User: A loop tyrosine stands out at this site, within reach of both the second and third helices of a 63-residue minibinder. It belongs to the target, a ribosomal protein S18 acetylase RimI-like enzyme from Actinomycetospora.

Target sequence: MTGPTITLHDARPDAEPGLGALRGYVGDVIGRMNGRPATDEEIDAFVAESPHGGLVPPEGVFVLALGAEDTVLGCAGLRFVGPGVPDDAAEIKRMWTAPAARGLGVGKALLDDLLRRAREAGRARVVLDTRADLVEARTLYERAGFVEVEPYNANPYAQVWYALDLR

Starting binder: SFIEIMELYRKNKGILTEEDKQRFFDLIFDIAGGEDADGGEPVSEEELELLRENLQAMIDANQ

How are mutations judged?

Model: Each trial compares a binder mutation with the parent, the best design so far. However plausible they look, the structures and binding effects are computed, not measured.

User: What does N54V do in the third helix?

Model: N54V is a large predicted loss. Binder N54 hydrogen-bonds to that tyrosine, target Y157, which a valine side chain cannot do. The missing bond may be responsible, but the model cannot place this variant reliably.

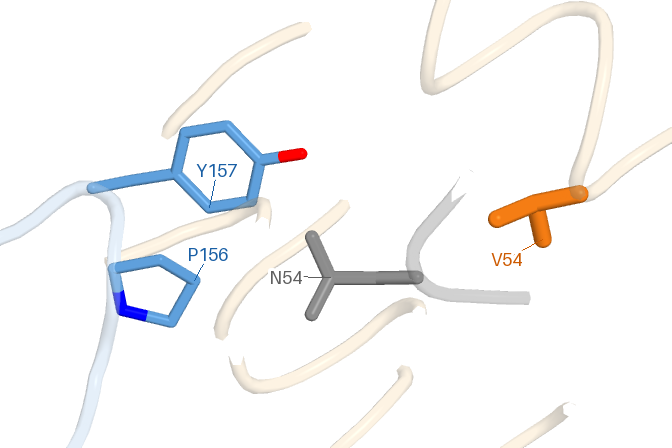
N54V overlaid on the parent's pose near target P156 and Y157, with the old side chain gray, the new one orange and target residues blue. The close-ups each come from a single predicted structure, whose polar contacts are dashed; only those that persist from model to model count as bonds in the text.

User: And L51F, in the same helix?

Model: L51F makes a poorer predicted binder. The backbone of L51 hydrogen-bonds to target Y157, whereas the phenylalanine lies against target I30, M33 and F46. The binder shifts, and its F2 leaves M33 and F46, suggesting that the new ring competes for that patch.

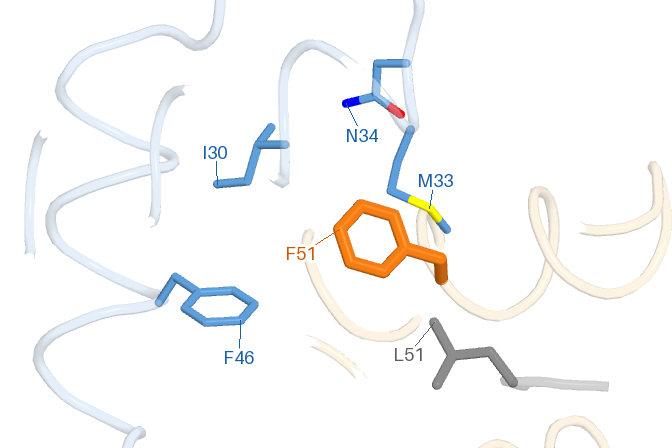
L51F with target I30, M33, N34 and F46, the parent overlaid on the new pose.

User: What about F29V in the second helix?

Model: F29V is predicted to be very damaging. The parent's ring nestles among target Y25, V26, V29, F46 and R94. Valine is probably too short to fill this largely hydrophobic pocket, though the variant has no dependable pose to inspect.

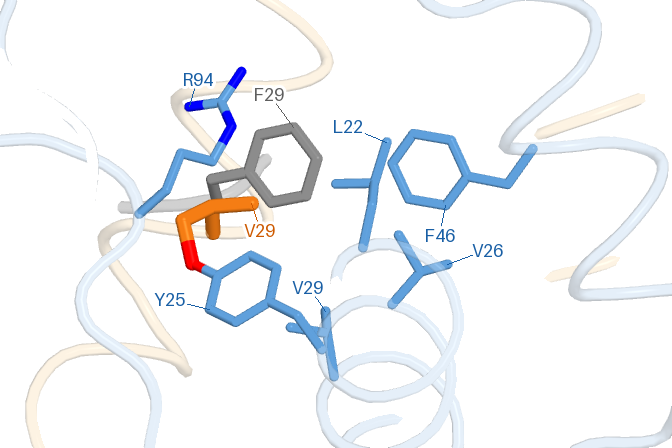
F29V among target L22, Y25, V26, V29, F46 and R94.

User: How does G34I fare, in the loop after that helix?

Model: G34I brings a large predicted gain and becomes the parent. Glycine only grazes target Y25 and M95, while isoleucine rests against Y25, D28, V29 and W96. Covering this surface with a hydrophobic side chain is the likely benefit. Nearby contacts change too, including a new hydrogen bond from the backbone of binder I31 to target R131.

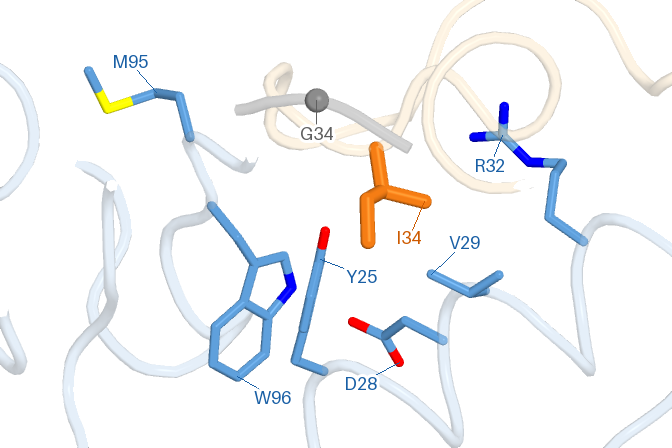
G34I with target Y25, D28, V29, R32, M95 and W96.

User: What happens with I28W in the second helix?

Model: With I28W the design is less likely to bind, by the model. Isoleucine touches target M33 and F46, and tryptophan adds V26, V29 and I30. However, binder F29 loses target V29, so the bulky ring may gain its contacts at a neighbor's expense.

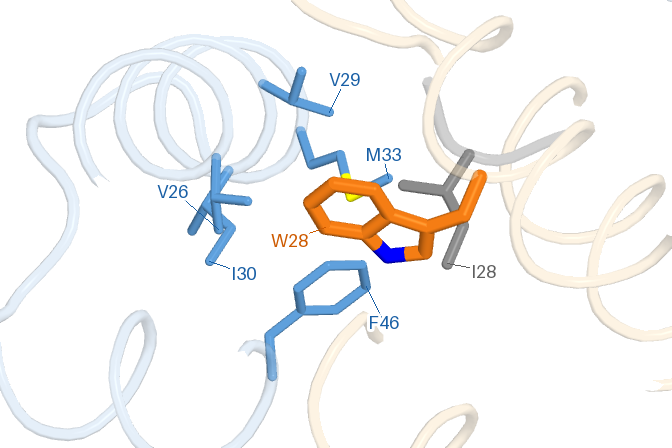
I28W beside target V26, V29, I30, M33 and F46.

User: And L50F in the third helix?

Model: L50F is predicted to be tolerated, with no clear gain, so the parent stays. Either side chain lies on target P156 and Y157, and leucine apparently covers that surface well enough.

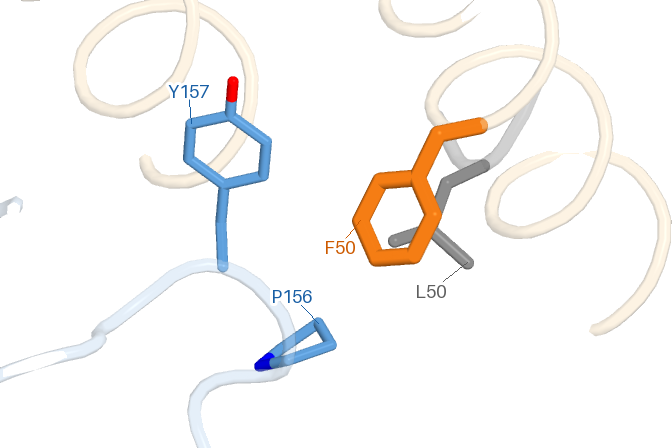
L50F beside target P156 and Y157.

User: What does F2E do in the first helix?

Model: F2E gives a predicted loss. Phenylalanine leans on target M33 and N34. Glutamate touches I30 and M33 and makes a backbone hydrogen bond to N34, but it also comes close to target E42. Charge repulsion and the loss of a hydrophobic ring could both contribute.

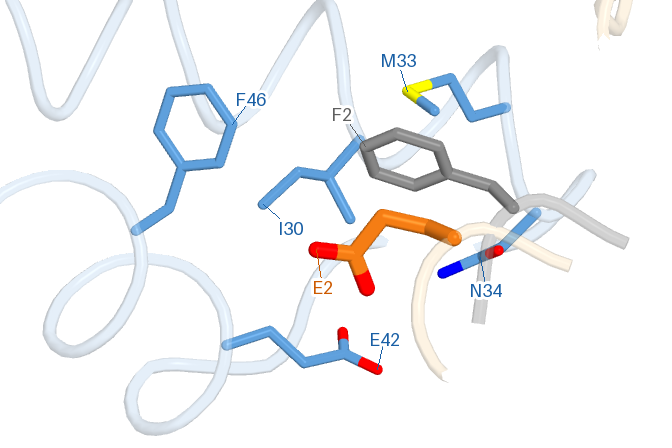
F2E with target I30, M33, N34, E42 and F46.

User: How does I28M compare with the parent?

Model: I28M yields a poorer predicted binder. Methionine meets the same target residues, M33 and F46, so the local contacts do not explain the result. The stiffer, branched isoleucine may simply fit better.

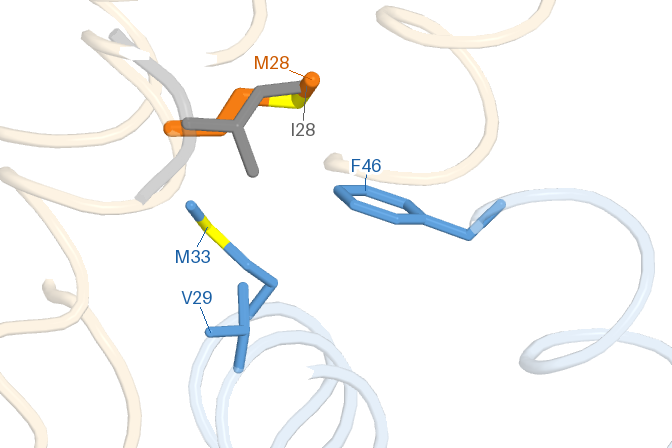
I28M near target V29, M33 and F46.

User: What about D30A in the second helix?

Model: D30A leaves predicted binding about level and is not kept. Aspartate forms a salt bridge with target K93 and a hydrogen bond with N155, yet sits near the negative D129. Alanine merely brushes R131, N155 and Y157. Removing attraction and repulsion together may even out.

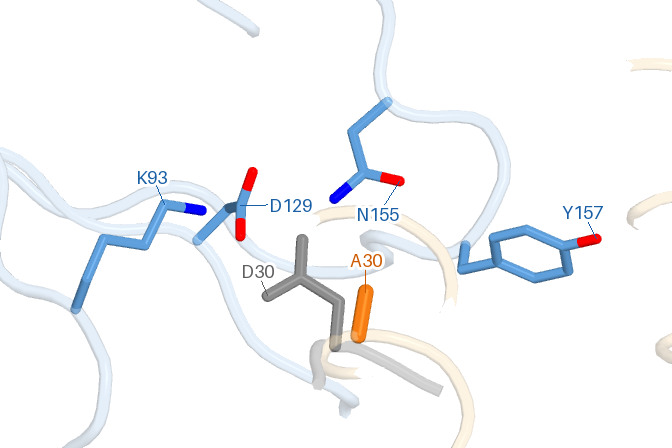
D30A with target K93, D129, N155 and Y157.

User: And E41W in the loop?

Model: E41W is predicted to be neutral, and the parent is unchanged. Backbone hydrogen bonds to target R131 and D133 give way to tryptophan lying against target R32, seemingly an even trade.

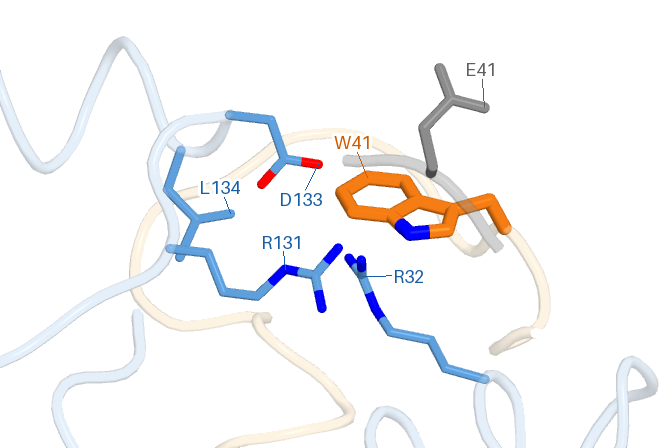
E41W with target R32, R131, D133 and L134, the parent overlaid on the new pose.

User: What comes of D26E in the second helix?

Model: D26E makes the design far less likely to bind, by the model. Aspartate forms salt bridges with target R79 and R94, while glutamate keeps only R94. Since the charge is the same, the extra methylene probably spoils the geometry for engaging both arginines.

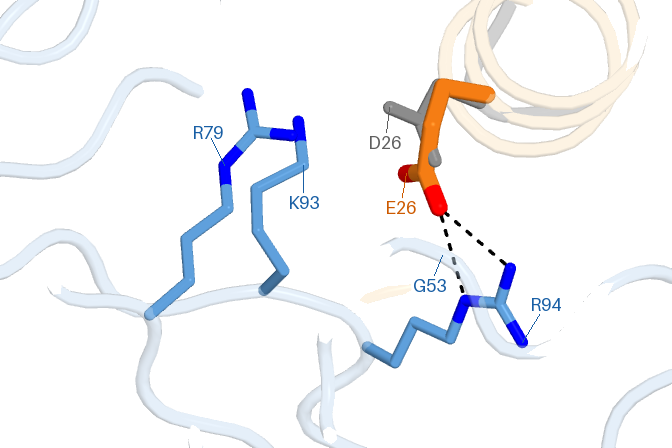
D26E near target G53, R79, K93 and R94.

User: And F25I, next door?

Model: F25I is predicted to be damaging. The ring spans target F46, E49, S50 and P51, but isoleucine reaches only F46 and P51. A broad, flat side chain seems better suited to this stretch, where a target helix runs into a loop.

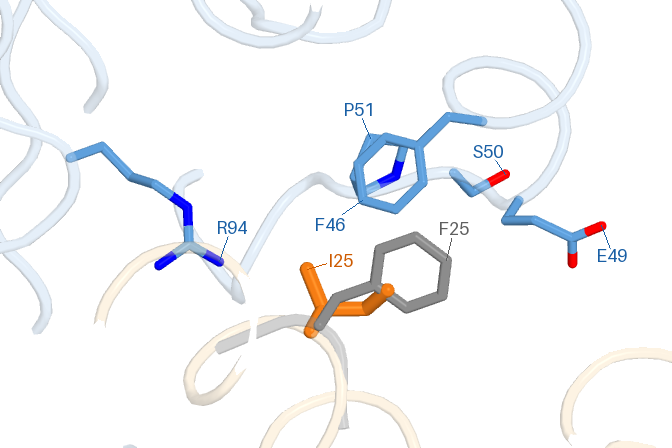
F25I with target F46, E49, S50, P51 and R94.

User: How does I28A turn out?

Model: For I28A the predicted loss is large. Alanine keeps target F46 but loses M33, and probably leaves a gap. Taken with tryptophan and methionine, this suggests that position 28 depends on both size and shape.

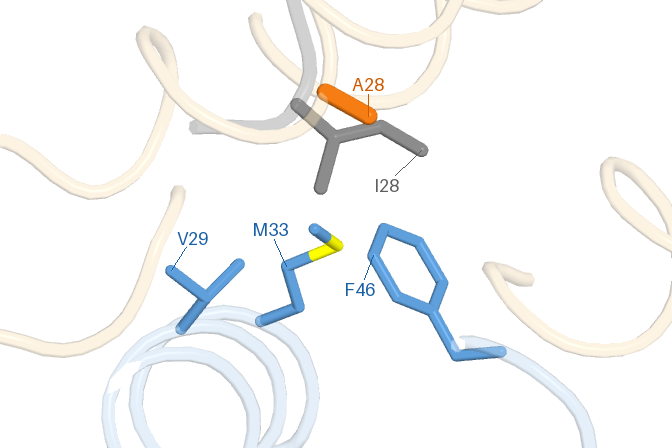
I28A near target V29, M33 and F46.

User: What about I31A, a turn further along?

Model: I31A is predicted to be advantageous and joins G34I in the parent. Like isoleucine, alanine touches target M33 and Y157 and makes a backbone hydrogen bond to R131. Binder D30 now also reaches Y157, while binder I28 loses M33. The smaller side chain may ease crowding, though the contacts alone do not establish that.

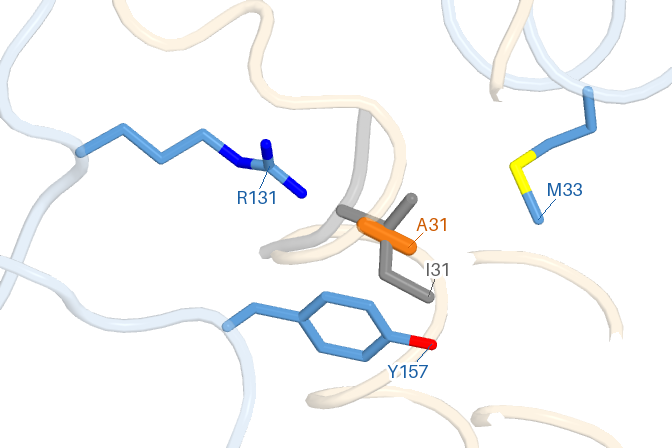
I31A with target M33, R131 and Y157.

User: What does G39P do in the loop?

Model: G39P produces a far poorer predicted binder. G39 has no consistent contact with the target, and the proline variant cannot be placed with confidence. Proline restricts the backbone, so it may prevent a loop shape that glycine allows.

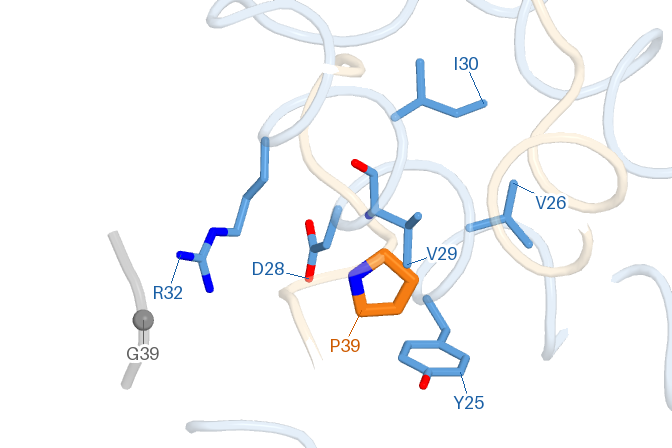
G39P overlaid on the parent's pose, with target Y25, V26, D28, V29, I30 and R32.

User: And A37L in the same loop?

Model: A37L brings no clear predicted gain or loss and is not carried forward. Alanine makes no lasting contact in the parent, and leucine only skims target T97 and R102, probably too lightly to matter.

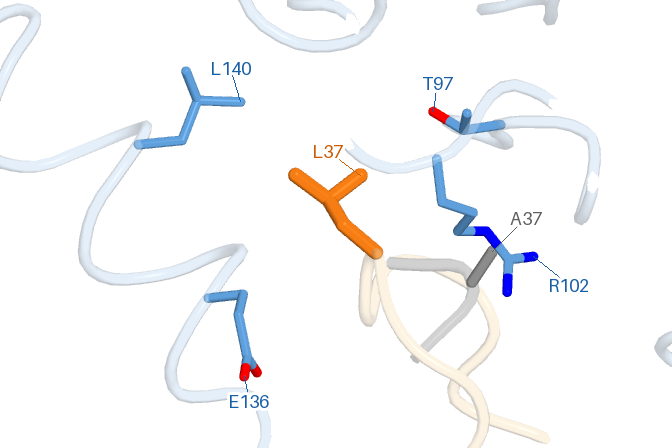
A37L with target T97, R102, E136 and L140, the parent overlaid on the new pose.

User: Which design is best overall?

Model: The one carrying G34I and I31A. It is a far better predicted binder than the starting design, and its interface is modelled with confidence.

Final binder: SFIEIMELYRKNKGILTEEDKQRFFDLIFDAAGIEDADGGEPVSEEELELLRENLQAMIDANQ

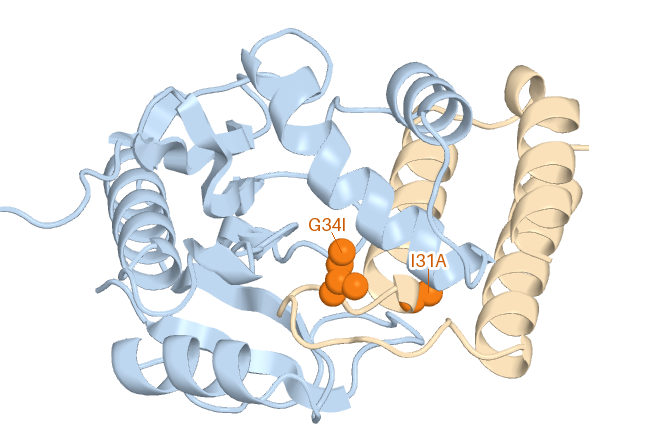
The whole final complex, with the target pale blue, the binder pale orange and the I31A and G34I side chains as orange spheres.

User: What does this target want from a binder?

Model: The predictions favor a closely fitted hydrophobic face on the binder's second helix and adjoining loop. That means aromatic rings at F25 and F29 and a branched I28 around target F46, plus I34 against target Y25 and V29. They prefer a small alanine at binder position 31, the short acidic D26 to pair with target R79 and R94, and F2 beside target M33. In the third helix they favor keeping L51 and N54, although the hydrogen bond from N54 to target Y157 is absent from the final model.

Binder positions 30, 37, 41 and 50 each tolerate the one substitution tried. The predictions argue against replacing the rings at 25 and 29 with smaller side chains, swapping out I28, lengthening D26, or introducing an acid at 2, a phenylalanine at 51 or a proline at 39.